A nanobody against a LigA subunit domain protein from Polyangiaceae

The starting design is a nanobody whose three binding loops, CDR1 to CDR3, rest on a largely helical face of the target, an extradiol ring-cleavage dioxygenase LigAB LigA subunit domain-containing protein from Polyangiaceae. None of these binders has been made or assayed; structures and outcomes alike are computed.

Target sequence: MTKPIPSARLIEFLDRVDDREFTKRFHSTPSAVLKEYGLSKTEGTAIADAEYFKGSSRAEQENALRKMFTQVGLDPDEHAALLKKLADNYDPAW

Starting nanobody: DVQLQESGGGLVQAGGSLRLSCAASGSIDAIYIIGWWRQAPGKEREFVARILWDGDTELADSVKGRFTISIDSAENTLALQMNRLKPEDTAVYYCFAVLGDRYWGQGTQVTVSS

The two are predicted to dock like this:
């Protein structure tokens, strides 16, 4: 298998990274939120694996996000604005 | 922040069993992903086992059928039951959790002798 197909609401989910009430809800009830958006197990694990540790450089964060996009079937170059938004809003406690 | 403390490591003969525990400072049921990694001398840290947010477990191929991972909600601990241990299982075992960020314990040594 060469390329996964993103869940219908994956981009919508990722785009809410700057919504504080949404990210708080995701943090406290991750299973319910992932189910609400219909995200796959592959997508949930790729998102979790892309979260960086405190102290990572911006370049390391962007590399992790590009890897995550590829894992879930999003072209990082076609979705550069979303990738930038995620990198700009990444919070180690998120 | 989540604080993690491992226990249960030690020296055991090949073919033997050990049970590792990891105590967490926050509610273990709320954690996105929780699990175990290990690092043998001179090698990179490698994945062993984890429990996902939906309760499903994933194990590395090298430990499938021998290791079992579980959560004890009443004790707020993560456990790793290790059976049919081999010398190549010798490593420092680290508890880890994902909740926005990754948190690691200090590690517990497991040594498996021939």
């Amino acid at each position: 298998m060469t390329k996964p197909i993103p869940s219908a609401r994956l981009i919508e989910f990722l785009d809410r990274v700057d919504d504080r009430e949404f990210t708080k809800r995701f943090h406290s009830t991750p299973s319910a939120v992932l189910k609400e958006y219909g995200l796959s197990k592959t997508e949930g694990t790729a998102i979790a694996d892309a979260e960086y540790f405190k102290g990572s450089s911006r370049a390391e964060q962007e590399n992790a996000l590009r890897k995550m996009f590829t894992q879930v079937g999003l072209d990082p170059d076609e979705h550069a604005a979303l990738l930038k938004k995620l990198a700009d809003n990444y919070d180690p406690a998120w | 922040d989540v604080q993690l403390q491992e226990s249960g490591g030690g020296l055991v003969q090949a073919g033997g069993s050990l049970r590792l525990s990891c105590a967490a400072s926050g509610s273990i049921d709320a954690i996105y992903i929780i699990g175990w990694w290990r690092q043998a001398p001179g090698k990179e840290r490698e994945f062993v086992a984890r429990i996902l947010w939906d309760g499903d477990t994933e194990l590395a191929d090298s430990v499938k059928g021998r290791f079992t991972i579980s959560i004890d909600s009443a004790e707020n601990t993560l456990a790793l039951q290790m059976n049919r241990l081999k010398p190549e299982d010798t490593a420092v075992y680290y508890c880890f959790a994902v909740l926005g960020d990754r948190y690691w314990g200090q590690g517990t040594q497991v040594t498996v002798s021939s």

Residues are numbered sequentially along each chain, without an antibody numbering scheme. In the binder's CDR1, Tyr32 and Ile33 lie against the target's Ala48. In CDR2, Leu52 and Trp53 cover the target's Lys41 and Thr45, while Arg50 and Asp56 form salt bridges with its Asp49 and Lys41, respectively. CDR3 reaches the target's His27, Pro92 and Trp94, mainly through its backbone. Each variant is built from and compared with the reference, the best design so far, and all replacements are in the binder.

The first variant carries Y32N. Tyr32 packs against the target's Phe26 and Ala48 and hydrogen bonds to the backbone of its Gly44. Against the reference, Y32N is predicted to leave a poorer binder. No reliable pose emerges, perhaps because a small amide cannot cover the nonpolar surface beneath the ring.

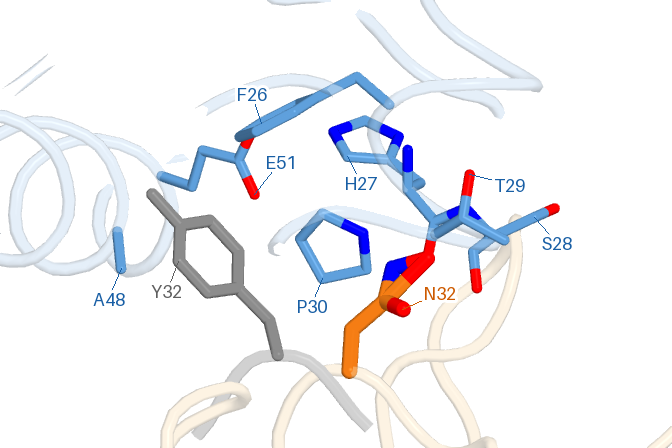
Y32N near the target's Phe26, Pro30 and Ala48, with the old side chain gray, the new one orange and target residues blue. Each close-up shows one of several predicted models, with close polar atoms joined by dashes; some don't hold up in repeat predictions, and the text doesn't count them.

Y32H puts a different ring in place of the tyrosine lying on the target's Phe26 and Ala48. The binder bearing it is expected to hold the target less well than the reference. Its placement is uncertain; histidine, though aromatic, may be too small and polar for this patch.

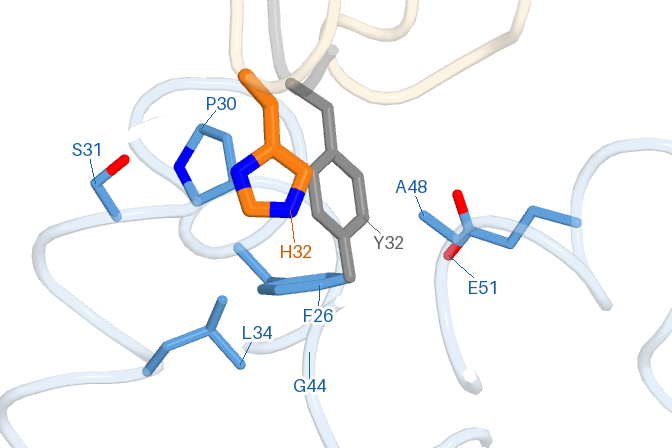
Y32H near the target's Phe26, Gly44 and Ala48.

The next variant combines Y32L, W53F and D101E. Besides Tyr32, it alters Trp53, which spans the target's Ser31, Leu34, Lys41, Gly44 and Thr45, and Asp101, which touches the target's Pro92. It is the weaker binder by prediction and finds no dependable pose. Shrinking both aromatic residues could cost packing, but the replacements cannot be judged separately.

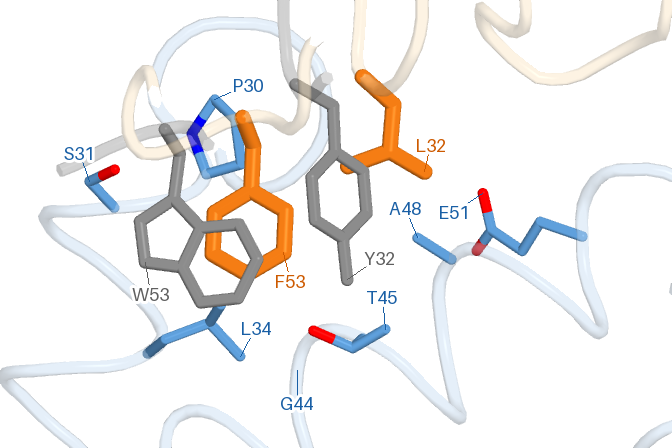
W53F and Y32L near the target's Leu34, Gly44 and Ala48.

A30N, Y32F and L99Q come together. Ala30 grazes the target's Pro30, Tyr32 bonds to the target's Gly44 backbone, and the backbone of Leu99 bonds to the target's His27. With these applied, predicted binding is enhanced, and the variant becomes the reference. Phe32 gives up the hydrogen bond but packs on the target's Phe26, Pro30, Leu34, Ile47 and Ala48. Gln99 bonds to the target's His27 backbone, and Asn30 makes only light contact. Elsewhere, Gly100 loses its bond to that histidine and Arg102 meets the target's Tyr52. A ring without a hydroxyl plausibly settles better among nonpolar neighbors, though the credit belongs to the set.

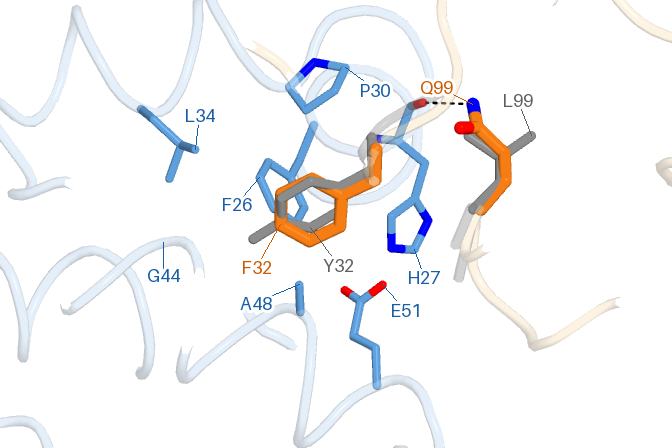
Y32F and L99Q near the target's Phe26, His27, Pro30 and Ala48.

N30D, F32I and L52Y alter the lightly touching Asn30, the Phe32 ring in its nonpolar patch, and Leu52, which rests on the target's Lys41 and Thr45. The variant shows greatly reduced binding in the model. With no trustworthy pose, the added charge, the lost ring and the extra bulk all remain possible causes.

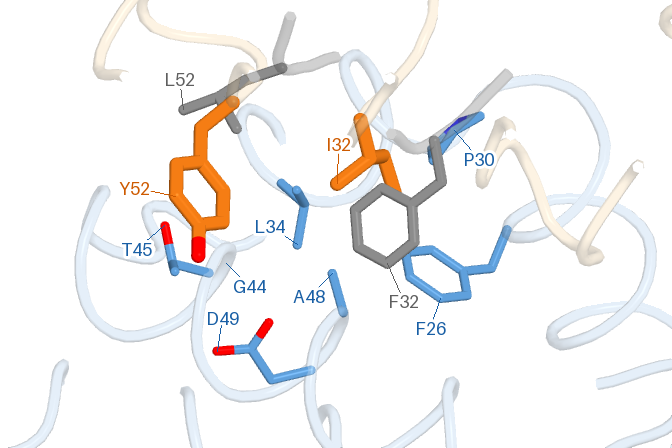
F32I and L52Y near the target's Phe26, Thr45 and Ala48.

W53F is next made alone, at the tryptophan that stretches from the target's Ser31 and Leu34 to its Thr45. It is predicted to leave a far poorer binder than the reference. The complex cannot be modelled with confidence. Phenylalanine keeps the aromatic character, so the greater breadth of the indole probably matters for bridging these helices.

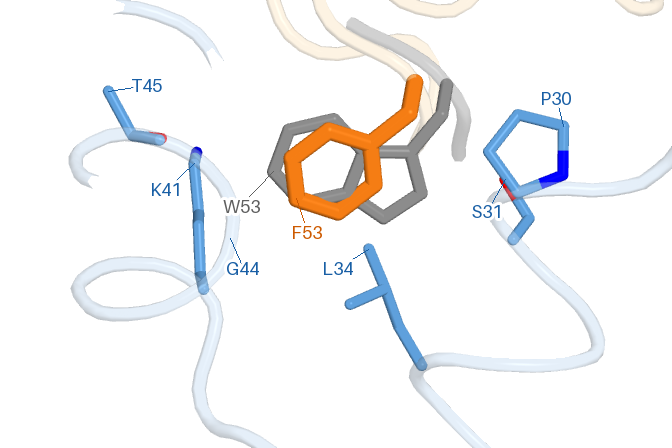
W53F near the target's Ser31, Leu34, Lys41 and Thr45.

F32L exchanges the ring lying among the target's Phe26, Pro30, Leu34, Ile47 and Ala48 for a branched chain. This binder is expected to grip much more weakly than the reference. No convincing pose results, which suggests that hydrophobicity is insufficient without the reach and flat face of a ring.

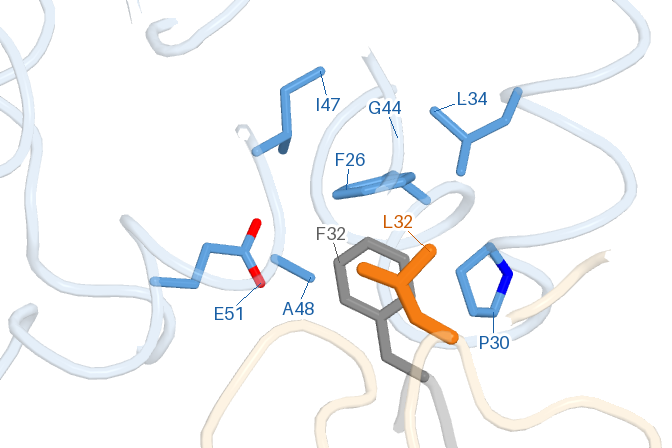
F32L near the target's Phe26, Leu34, Ile47 and Ala48.

R102N shortens a CDR3 arginine that packs on the target's Tyr52 and bonds to its backbone. Toward the target, this is the stronger binder in the computation, and it becomes the reference. Asn102 hydrogen bonds to the backbone of the target's Glu51 and Tyr52. A short amide may engage this helix end at less cost in flexibility than a long arginine.

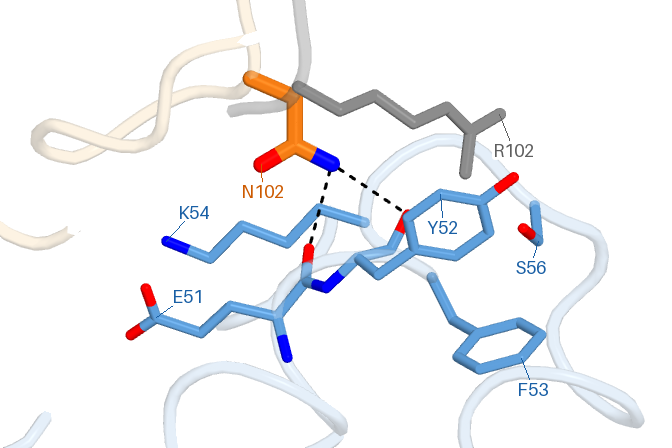
R102N near the target's Glu51, Tyr52 and Lys54.

I31L rearranges a side chain that only brushes the target's Pro30. With it applied, predicted binding is reduced. Leu31 touches the proline just as lightly, so the contacts offer no explanation.

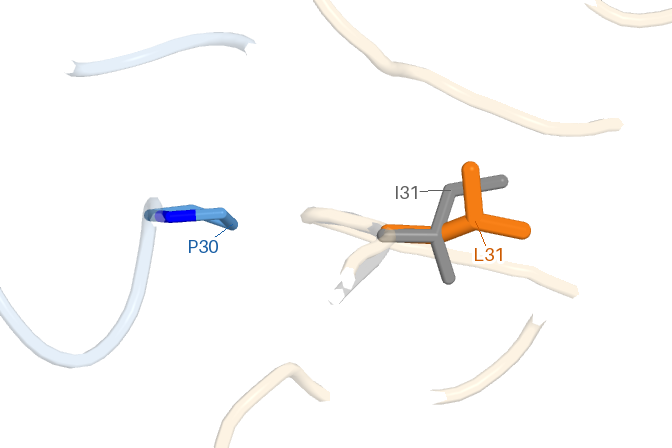
I31L beside the target's Pro30.

F32W enlarges the ring seated between the target's Phe26 and Ala48. The variant shows reduced binding in the prediction. Trp32 keeps the earlier contacts, reaches the target's Glu51 and bonds to its Gly44 backbone. Its neighbors shift, however: Ile33 moves from the target's Ala48 to Thr45, Arg50 also meets Thr45, and Trp53 leaves it for the target's Ser40. The larger ring may disturb the surrounding fit by more than its added contacts repay.

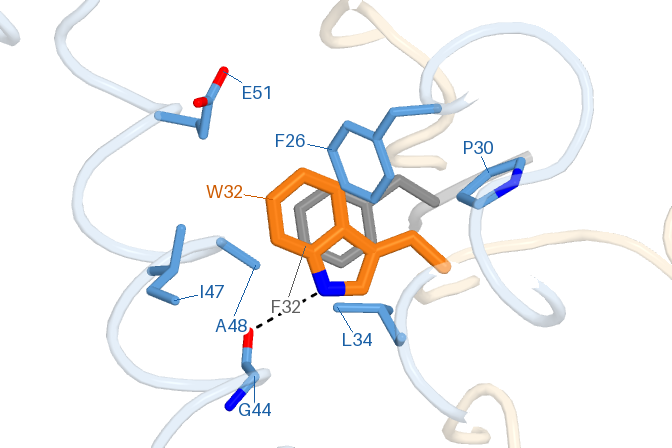
F32W near the target's Phe26, Gly44, Ala48 and Glu51.

N30L replaces the amide that skims the target's His27, Ser28 and Pro30. Against the reference, it is predicted to leave a much poorer binder. Leu30 grazes only the target's Ser28, and Phe32 loses contact with the target's Ile47. Residue 30 may help position the loop that carries the ring.

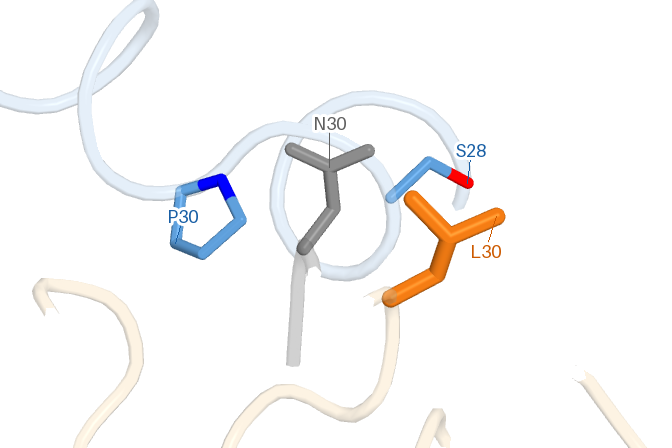
N30L near the target's Ser28 and Pro30.

F32A, D54Y and V98T change the Phe32 ring, an aspartate that forms a salt bridge with the target's Lys41, and a valine resting on the target's Glu51. The binder bearing them is expected to attach far less well than the reference. Its pose is unresolved. Losing both the ring and a charge pair is a plausible cause, although the shares are unknown.

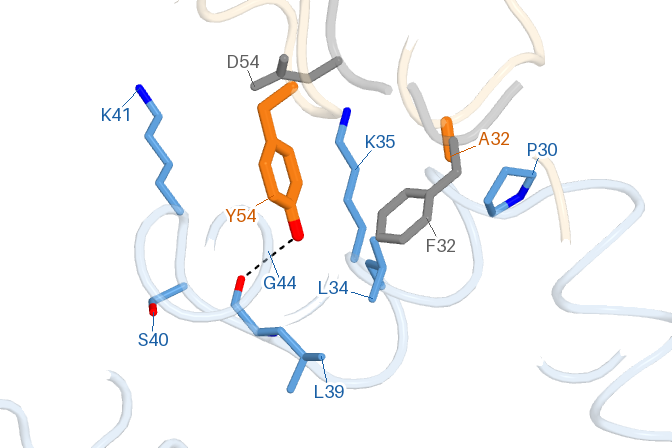
F32A and D54Y near the target's Pro30, Leu34 and Lys41.

V98I adds one carbon to the valine that packs on the target's Glu51. It is by far the stronger binder in the model and becomes the reference. Ile98 reaches the target's Ala48 as well as Glu51. Trp53 gains the target's Pro30, while Phe32 leaves the target's Leu34 and Ile33 eases off its Ala48. The extra carbon probably fills a gap against the helix while preserving valine's branched shape.

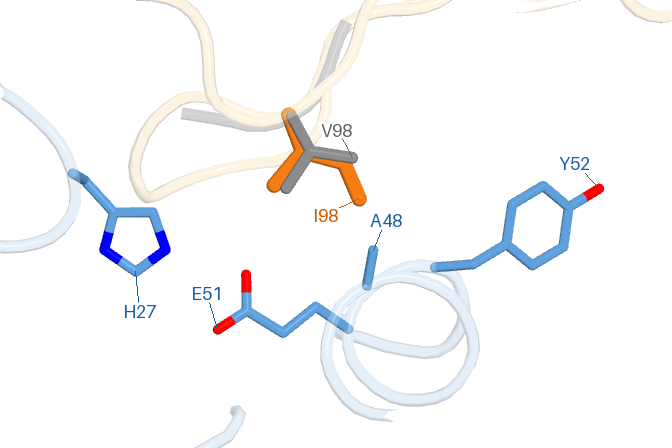
V98I near the target's Ala48, Glu51 and Tyr52.

I31R, I33T and D54E alter the isoleucines that lightly touch the target's Pro30 and Ala48, together with the aspartate paired with its Lys41. With these applied, computed binding is reduced. Arg31 and Thr33 remain marginal, Glu54 no longer makes the salt bridge, and Trp53 loses the target's Pro30. Glutamate may be too long for the pairing, though it is not tested alone.

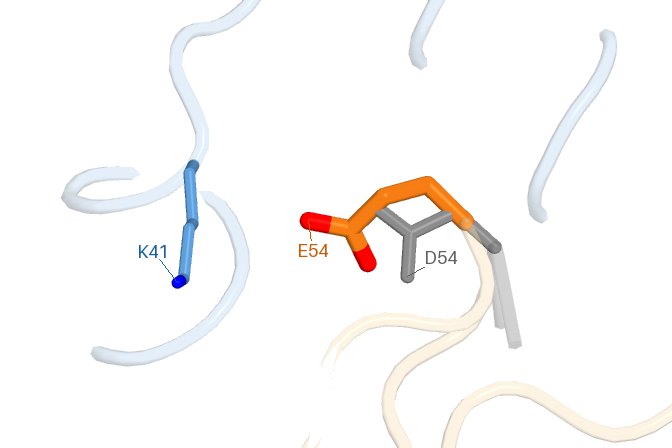
D54E beside the target's Lys41.

I31D puts a charge where Ile31 grazes the target's Pro30. The variant shows sharply reduced predicted binding. Asp31 still makes scant contact, and Leu52 comes away from the target's Lys41. Since leucine also fares worse here, isoleucine may support the loop's shape, but the contacts do not establish this.

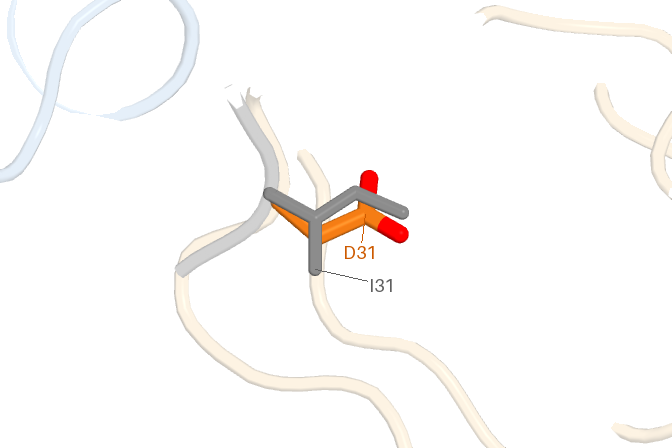
I31D, with no target residue close enough to be drawn.

N30D, I31L and F32L alter the lightly touching Asn30 and Ile31 and the ring that now packs on the target's Phe26, Pro30, Ile47, Ala48 and Glu51. Together they are predicted to leave a poorer binder. Asp30 and Leu31 stay peripheral, and Leu32 retains only the target's Phe26 and Ala48. Leu52 loses its packing, although Ile33, Asp54 and Asn102 gain some. The smaller footprint at position 32 fits the earlier leucine result, but I31L also lowers predicted binding by itself.

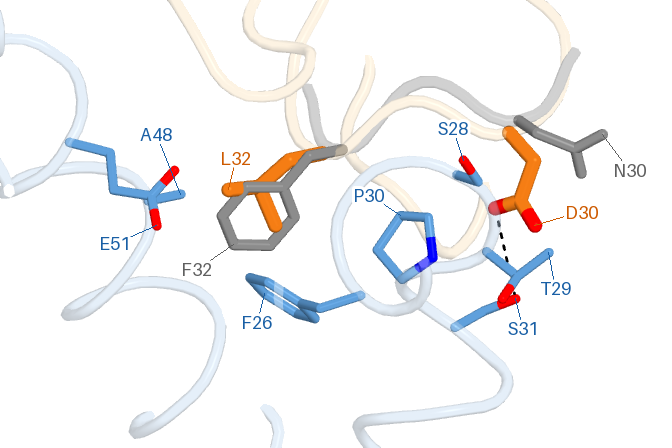
F32L and N30D near the target's Phe26, Ser28, Pro30 and Ala48.

W53F, D54V and G100W change the broad CDR2 tryptophan, the aspartate paired with the target's Lys41, and a glycine whose backbone bonds to the target's Lys54. This binder is expected to hold much less well than the reference. No credible pose is found. W53F is damaging on its own, and the lost charge or new bulk could add to the harm.

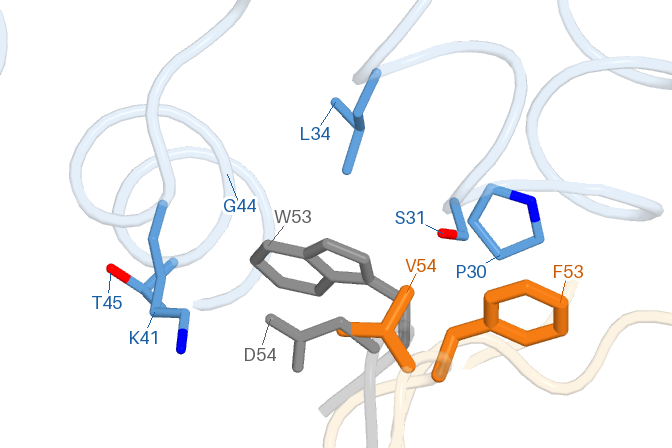
W53F and D54V near the target's Ser31, Leu34 and Lys41, with the variant laid onto the earlier design's pose.

N30L returns, now alongside Ile98, replacing the asparagine that skims the target's His27, Ser28 and Pro30. It is the weaker binder by prediction. Leu30 keeps those faint contacts, while Ile33 regains the target's Ala48 and Trp53 loses its Pro30. As before, the effect seems indirect, perhaps acting through the seating of the loops.

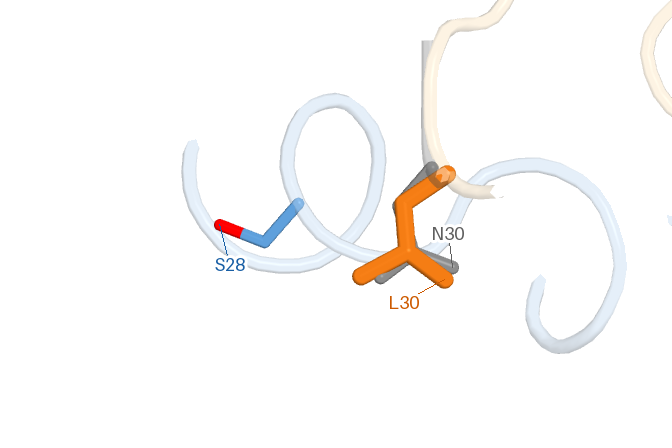
N30L beside the target's Ser28.

The best design overall is the V98I variant, which carries A30N, Y32F, V98I, L99Q and R102N. Its interface is modelled with confidence, and it is predicted to bind far better than the starting design.

Final nanobody: DVQLQESGGGLVQAGGSLRLSCAASGSIDNIFIIGWWRQAPGKEREFVARILWDGDTELADSVKGRFTISIDSAENTLALQMNRLKPEDTAVYYCFAIQGDNYWGQGTQVTVSS

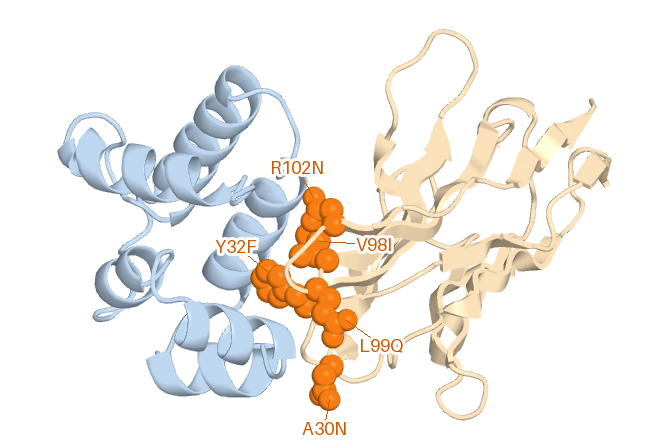
The final complex, with the target pale blue, the binder pale orange and the side chains that differ from the start as orange spheres.

The predictions favor a binder built around phenylalanine at position 32, on the target's Phe26, Pro30, Ile47 and Ala48, and tryptophan at 53, spanning the target's Pro30 to Leu34 and Lys41 to Thr45. They also favor isoleucine at 98 against the target's Ala48 and Glu51, and a short amide at 102 for the backbone of its Glu51 and Tyr52. In the final model, the binder's Asp54 and Asp56 pair with the target's Lys41, Leu52 packs beside them, and Arg50 pairs with the target's Asp49. The binder's Trp37, Phe96 and Trp104 gather around the target's Tyr52. These supporting residues are not tested singly.

The predictions argue against smaller, more polar or bulkier side chains than phenylalanine at 32, against shrinking Trp53, and, less conclusively, against altering Asp54. Asn30 and Ile31 are also best kept: they scarcely touch the target, yet every variant that replaces either is predicted to bind less well.